Mutating a minibinder against a Chloroflexota plasmid stabilization protein

The binder covers a largely positive surface on a plasmid stabilization protein from Chloroflexota. Arginines project from the target's strands, a loop offers backbone groups for hydrogen bonding, and a helical stretch exposes a valine and a tyrosine.

Target sequence: MAYRLEVSHAAHRQILRLPSQTQERVNRASARLADNPRPPGGKKLTAREGYRVRVGDYRILYKIDDGAKVVIIYRVMGRGDVYRA

Starting binder, a helical design of 94 residues: MSAAEKIRAMIRRLRRLLRRYRRAARAGSIPKARLLRRVNRLIDVAQDLHGDAEDAIDDEKKAGGGDVAVFERFARQLKRLMRRYRRLRRRIRA

A model of the two together, with the target as the first chain:
């Protein structure tokens, strides 16, 4: 029924840097992905394997392994983080 | 700076870097492994920025704002840039 949830070391570090209430929102959204890996708000990535969902001003990037029944959170980032020069 | 201004500036930067790295690939002036890492990173940047544009479209529609078309154009430009960077990556690997 539910997929297992794995969080990469990089994603885990990214989550720990967030304000505590944002961490809770991201963790709840991640748990919901384990129950439904392809929710209505999930968008398939164009140039990479995987998907993303929006959580407020943040995004969870993840992959789905249907064979192993695992959702893998590999990146969490905020709006505008990409602009870092 | 507004979200539109930030995205526009980054699209301009991605276009400049594409030209620079195409030139570097032809000249052999950067080791292939380093060039691939840089190109892969820029593909990630374009993908993430496309997500910013998509989120901005959703926000503008909810607010009834006038910038929906602007962000839709950015999203199309970023998809095209991703294809061009992926083509460059294929040429470097060949």
């Amino acid at each position: 029924m539910a997929y297992r949830l794995e969080v990469s070391h990089a994603a885990h570090r990214q989550i720990l840097r967030l304000p505590s209430q944002t961490q809770e929102r991201v963790n709840r959204a991640s748990a919901r992905l384990a129950d439904n890996p392809r929710p209505p708000g999930g968008k398939k990535l164009t140039a990479r394997e995987g998907y993303r969902v929006r959580v407020g001003d943040y995004r969870i990037l993840y992959k789905i392994d249907d064979g192993a029944k695992v959702v893998i959170i590999y990146r969490v980032m905020g709006r505008g983080d990409v602009y870092r020069a | 700076m507004s979200a539109a201004e930030k995205i526009r500036a980054m699209i301009r930067r991605l276009r400049r870097l594409l030209r620079r790295y195409r030139r570097a690939a032809r000249a052999g002036s950067i080791p292939k492994a380093r060039l691939l890492r840089r190109v892969n990173r820029l593909i990630d940047v374009a993908q993430d920025l496309h997500g910013d544009a998509e989120d901005a479209i959703d926000d503008e529609k909810k607010a009834g704002g006038g910038d929906v078309a602007v962000f839709e154009r950015f999203a199309r430009q970023l998809k095209r840039l991703m294809r061009r960077y992926r083509r460059l990556r294929r040429r470097i690997r060949a």

Every structure and outcome here is computed, and none has been measured. Mutations are always in the binder, and each variant is made from, and compared with, the best design so far.

1. Q: Binder Asp59, on helix 2, forms a salt bridge with target Arg54. What does D59I do? A: Predicted affinity falls, and the variant cannot be placed reliably on the target. Isoleucine has no charge to pair with arginine, which probably explains the loss. The starting design stays.

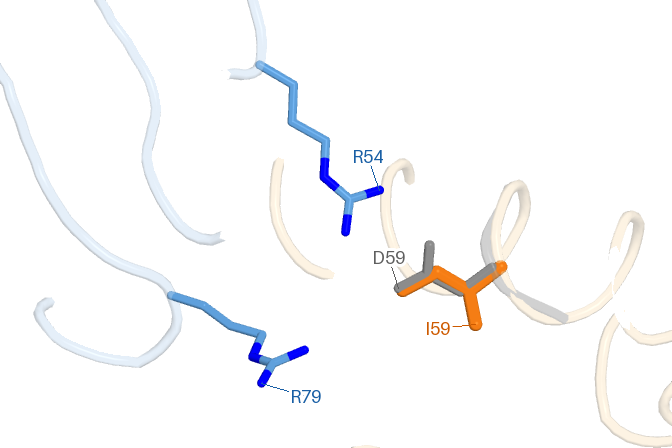
D59I overlaid on the earlier pose near target Arg54 and Arg79, with the old side chain gray, the new one orange and target residues blue. These views use one predicted model apiece and draw its polar contacts as dashes; the text follows the consensus of the predictions, so the two can differ.

2. Q: Binder Arg13 has no lasting contact, Gln47 meets target Leu45 and hydrogen-bonds to the backbone of Thr46 and Ala47, and binder Asp55 pairs with target Arg52, Arg54 and Arg59. How do R13Y, Q47N and D55Q fare together? A: They bring a predicted loss and an uncertain binding position. A shorter amide may miss the loop, and glutamine cannot replace aspartate's charge, but neither effect is isolated.

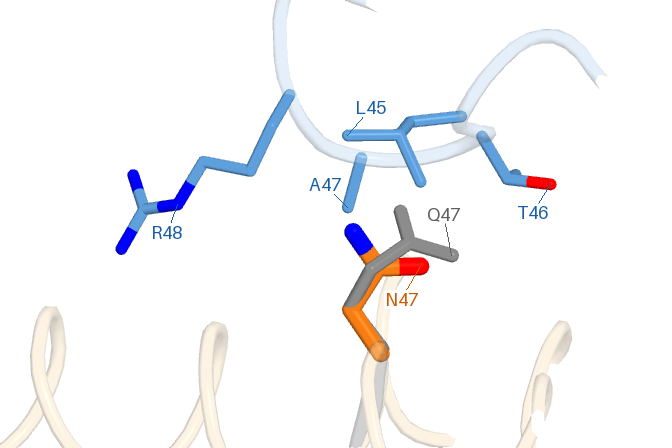
Q47N overlaid on the earlier pose, with target Leu45, Thr46, Ala47 and Arg48.

3. Q: Binder Asp44, on helix 2, makes a salt bridge to target Arg48. What follows from D44E? A: Predicted affinity rises sharply, making this the best design so far. Glu44 pairs with target Arg75, while binder His50 now rests against target Ala47 and binder Glu54 hydrogen-bonds to target Thr46. The extra methylene preserves the charge and adds reach, which may let the helix settle better against the loop.

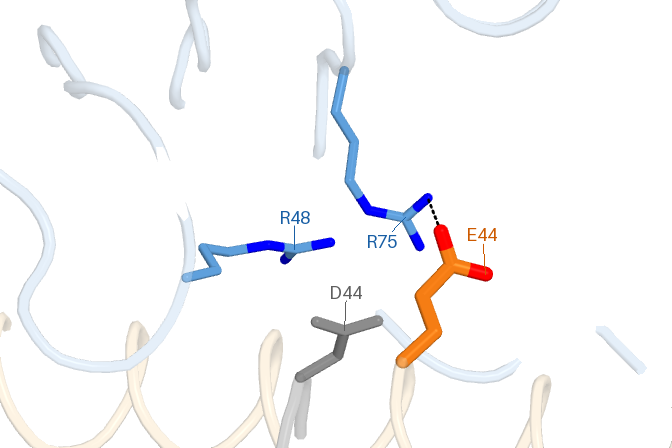
D44E with target Arg48 and Arg75.

4. Q: Binder Leu49, on helix 2, lies against target Tyr83. Does L49Y change anything? A: Predicted affinity holds about level, and leucine is kept. Tyr49 only grazes target Gly80 and Val82, suggesting that direct contact between this position and target Tyr83 is dispensable.

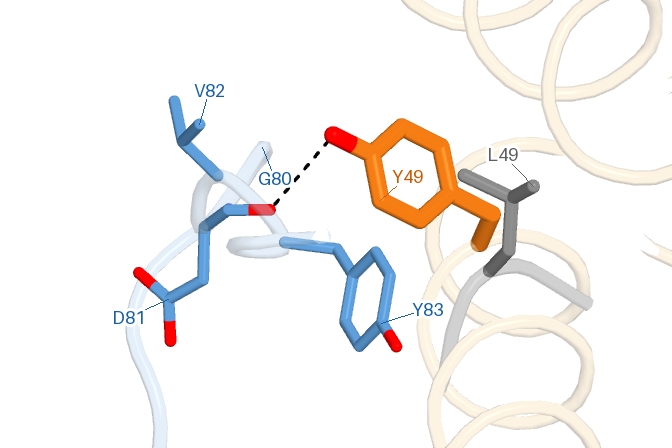
L49Y with target Gly80, Asp81, Val82 and Tyr83.

5. Q: Binder His50, on helix 2, rests against Ala47 in the target loop. What is the effect of H50L? A: The predicted loss is large. Leu50 makes only faint contact with target Thr46 and Ala47, although binder Val45 gains packing against target Val82. A flat, polar ring may suit this loop better than a branched hydrocarbon.

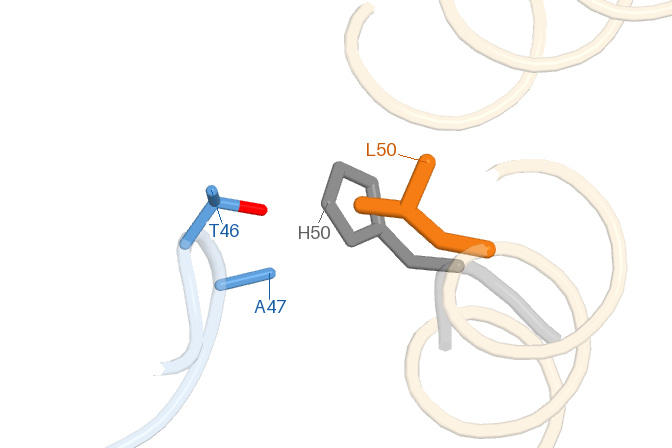
H50L beside target Thr46 and Ala47.

6. Q: Binder Asp48 pairs with target Arg48 and Arg75 and touches Met77 and Val82. Binder Gly51 skims target Arg59, and binder Lys79, on helix 3, lies against target Thr46 and Ala47, hydrogen-bonding to the former's backbone. What about D48Y, G51Q and K79N? A: Predicted affinity falls steeply, and no dependable complex emerges. Removing an acid and crowding the face of helix 2 are plausible causes, though the mutations cannot be judged separately.

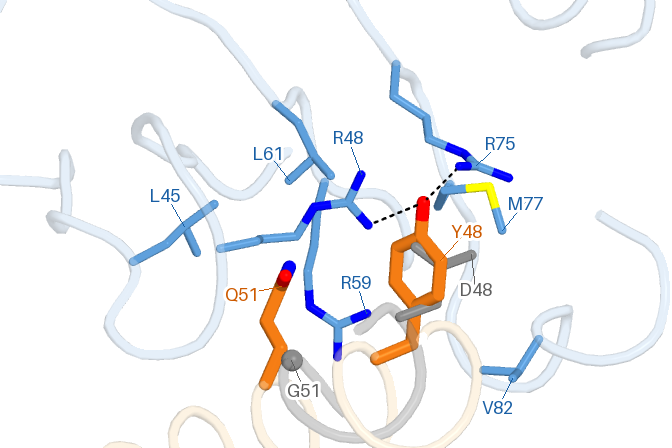
D48Y and G51Q among target residues including Arg48, Arg59, Arg75 and Met77.

7. Q: Binder Gln47, on helix 2, now hydrogen-bonds to the target's Ala47 backbone and to Arg48, which it also lies against. How does Q47W compare? A: It gives a large predicted loss, with the binder's placement left in doubt. The rigid indole is probably a poor substitute for a slim, flexible amide that both donates and accepts hydrogen bonds.

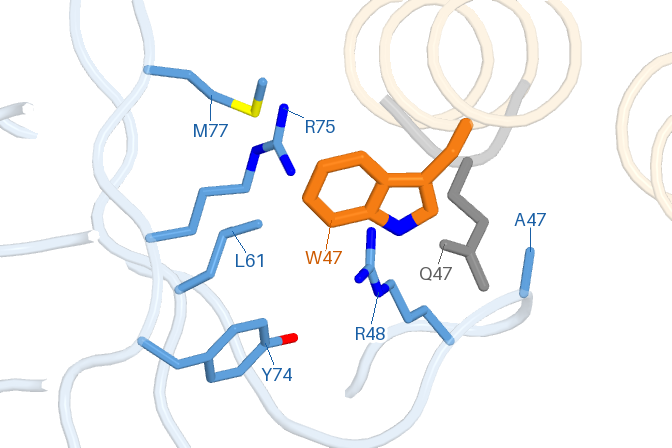
Q47W with target Ala47, Arg48, Leu61, Tyr74, Arg75 and Met77.

8. Q: Binder Asp55 forms salt bridges with target Arg52 and Arg59, binder Asp58 does so with target Lys43 and Arg52, and binder Arg86 brushes target Ala47. What comes of D55N, D58T and R86L? A: Predicted affinity falls a long way, and the modelled arrangement is too uncertain to read. Neutralizing acids that face a positive patch is the likeliest cause, although R86L may contribute.

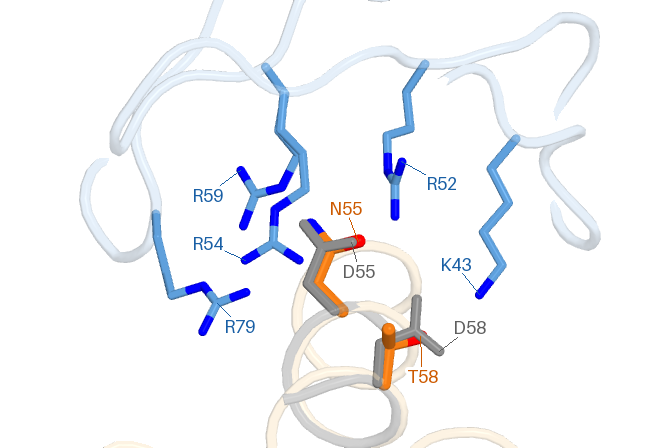
D55N and D58T overlaid on the earlier pose, with target Lys43, Arg52, Arg54, Arg59 and Arg79.

9. Q: Binder Arg41 has no consistent partner, while His50 and Lys79 both touch target Ala47, the lysine also bonding to target Thr46's backbone. What do R41E, H50N and K79D do? A: A large predicted loss follows, without a trustworthy pose. Losing the ring and replacing a long hydrogen-bond donor with a short acid may both loosen contact with the loop, but their shares are unknown.

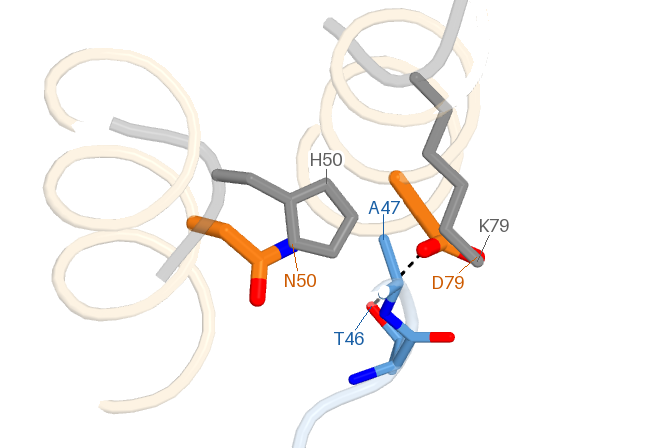
K79D and H50N near target Thr46 and Ala47.

10. Q: Binder Ala56, on helix 2, makes no regular contact with the target. What happens with A56N? A: Predicted affinity rises, and the mutation joins D44E in the best design so far. Asn56 only brushes target Arg79, but binder Asp52 gains a salt bridge to that arginine, and binder Ile7 and Val45 meet target Tyr83 and Ala85, respectively. The benefit may be indirect, through a small shift in how the binder sits.

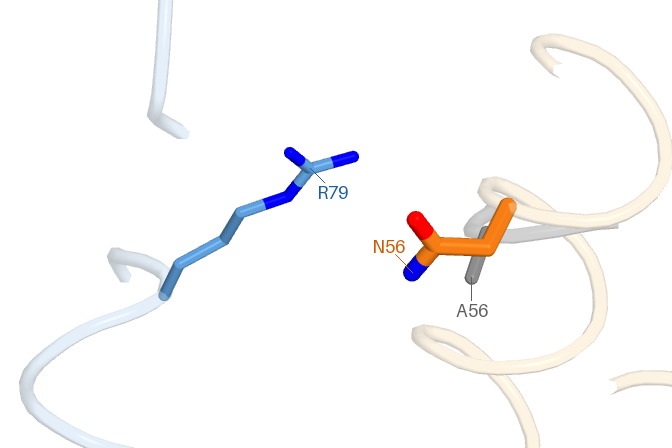
A56N with target Arg79.

11. Q: Binder Lys79 now simply leans on target Ala47. Where does K79L lead? A: Predicted affinity is essentially unchanged, so the variant is set aside. Leu79 touches target Ala47 only lightly, and the result suggests that this design does not need a positive charge here.

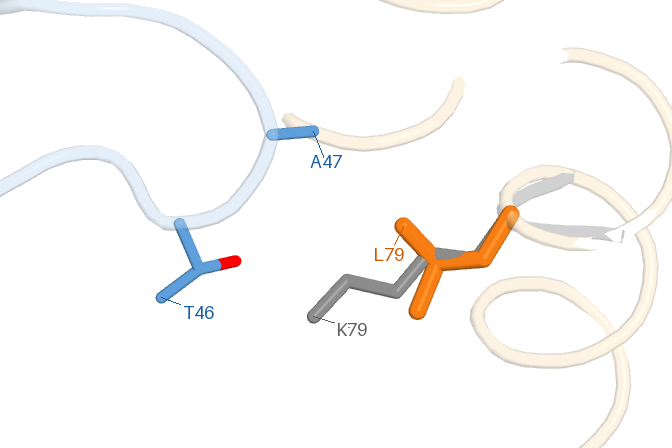
K79L beside target Thr46 and Ala47.

12. Q: Binder Met10, on helix 1, contacts target Tyr83, binder Gly28 sits in a loop without a stable partner, and binder His50 meets target Ala47. How do M10F, G28L and H50Y perform? A: Predicted affinity falls heavily. Phe10 and Tyr50 keep the same partners and Leu28 gains none, while binder Asp58 loses its salt bridge to target Arg52. The larger rings might displace the binder, but the contacts do not fully explain so large a drop.

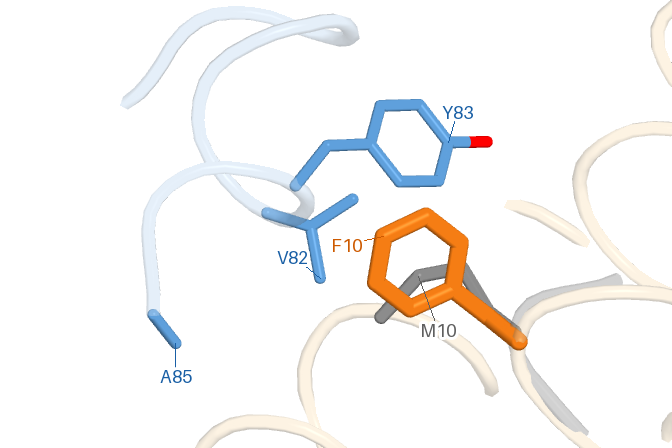
M10F with target Val82, Tyr83 and Ala85.

13. Q: Binder Lys6 touches target Tyr83, binder Leu49 touches target Val82 and Tyr83, and binder Lys79 touches target Ala47. What results from K6V, L49I and K79M? A: There is a predicted loss. Val6 and Met79 retain their partners, but Ile49 keeps only Val82. Binder Ile7, Arg13 and Glu44 also lose contacts with target Tyr83, Ala85 and Arg75, respectively. Valine and isoleucine branch close to the backbone and may fit these helices less well, though neither is tested alone.

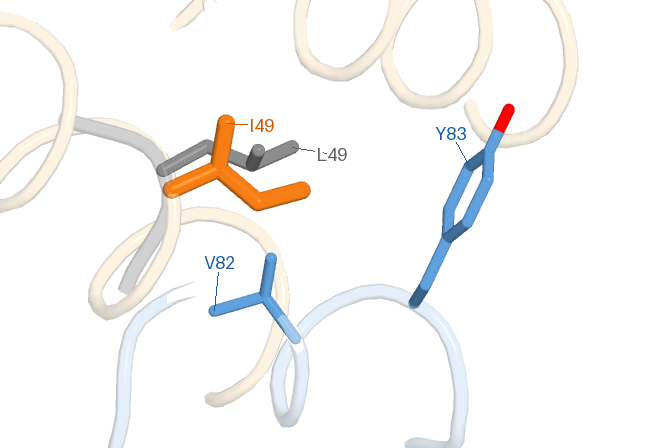
L49I with target Val82 and Tyr83.

14. Q: Binder Glu54 hydrogen-bonds to target Thr46, while Lys79 and Met82 on helix 3 lie against target Ala47. What about E54D, K79L and M82L? A: They yield a predicted gain, and all three are carried forward. Asp54 forms a salt bridge with target Lys43, and both leucines rest on Ala47. That alanine also gains packing from binder Gln47 and a backbone hydrogen bond from binder Arg86, while binder Arg13 and Val45 lose contacts with target Ala85. Since K79L alone is neutral, the gain probably involves the new charge pair, Leu82 or the combination.

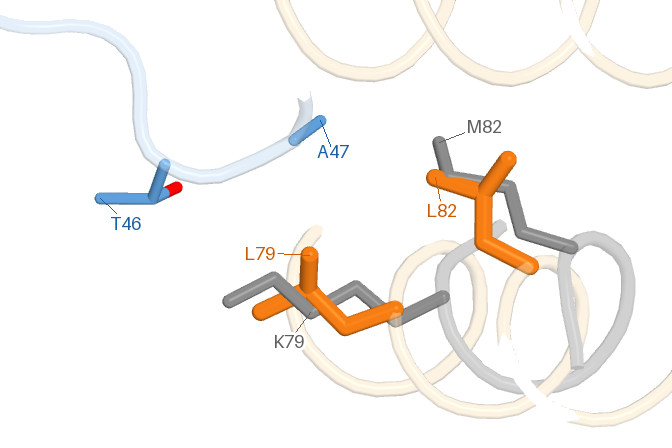
K79L and M82L beside target Thr46 and Ala47.

15. Q: Binder Gln47 hydrogen-bonds to the backbone of target Ala47 and sits against Ala47 and Arg48. How does Q47E fare? A: Predicted affinity falls sharply. Glu47 lies against target Leu45 and Thr46 and hydrogen-bonds to Thr46 and Ala47, but leaves Arg48. These contacts alone hardly explain the loss; partly burying a charge without a salt bridge may be costly.

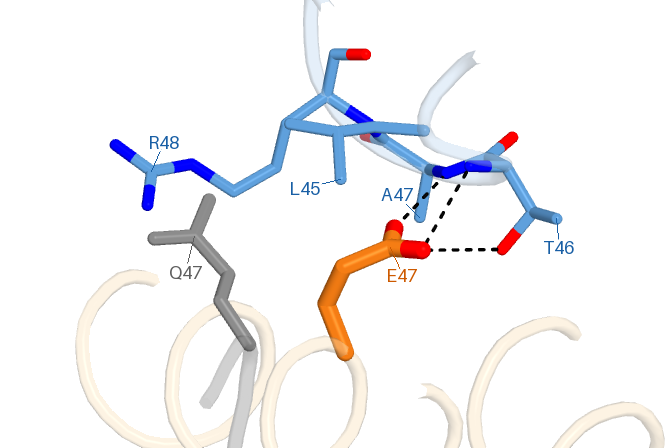
Q47E with target Leu45, Thr46, Ala47 and Arg48.

16. Q: Binder Arg41 grazes target Ala85, binder Gln47 holds the target loop as before, and binder Asp59 pairs with target Arg54. What do R41Y, Q47M and D59T bring? A: The result is a large predicted loss. Tyr41 settles against Ala85, Met47 touches target Arg48 without bonding to the backbone, and Thr59 has no lasting partner. Despite new contacts elsewhere, binder Leu82 and Arg86 lose their hold on target Ala47. The missing amide and acid are plausible causes, consistent with earlier variants at both positions.

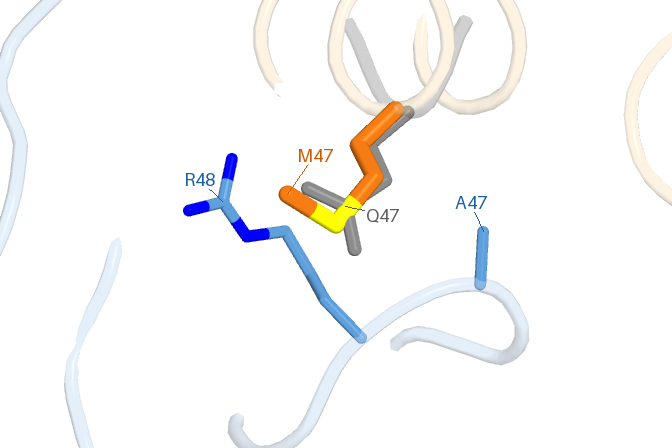
Q47M with target Ala47 and Arg48.

The best design overall is variant 14, which carries D44E, E54D, A56N, K79L and M82L. Its predicted affinity is far above that of the start, and its interface is modelled with confidence.

Final sequence: MSAAEKIRAMIRRLRRLLRRYRRAARAGSIPKARLLRRVNRLIEVAQDLHGDADDNIDDEKKAGGGDVAVFERFARQLLRLLRRYRRLRRRIRA

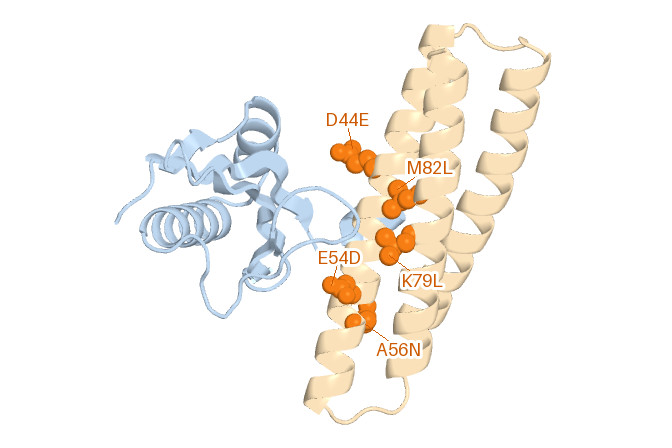
The whole final complex, with the target pale blue, the binder pale orange and side chains that differ from the start as orange spheres.

The predictions favor an acidic helix 2 laid across the target's positive charges. Binder Glu44, preferred over the shorter aspartate, joins Asp48 in pairing with target Arg48 and Arg75. Binder aspartates at 54, 55, 58 and 59 cover target Lys43, Arg52, Arg54 and Arg59, and asparagine is preferred to alanine at binder position 56.

At the target's Thr46 and Ala47, the predictions favor polar side chains that both pack and hydrogen-bond, namely binder Gln47 and His50, supported by Leu79, Leu82 and Arg86 on helix 3. Binder Lys6, Met10 and Leu49 offer nonpolar surface to target Tyr83, and positions 49 and 79 show some tolerance. The changes to avoid, by these predictions, are neutralizing the acids, replacing His50, and putting a bulky, acidic or nonpolar side chain in place of Gln47.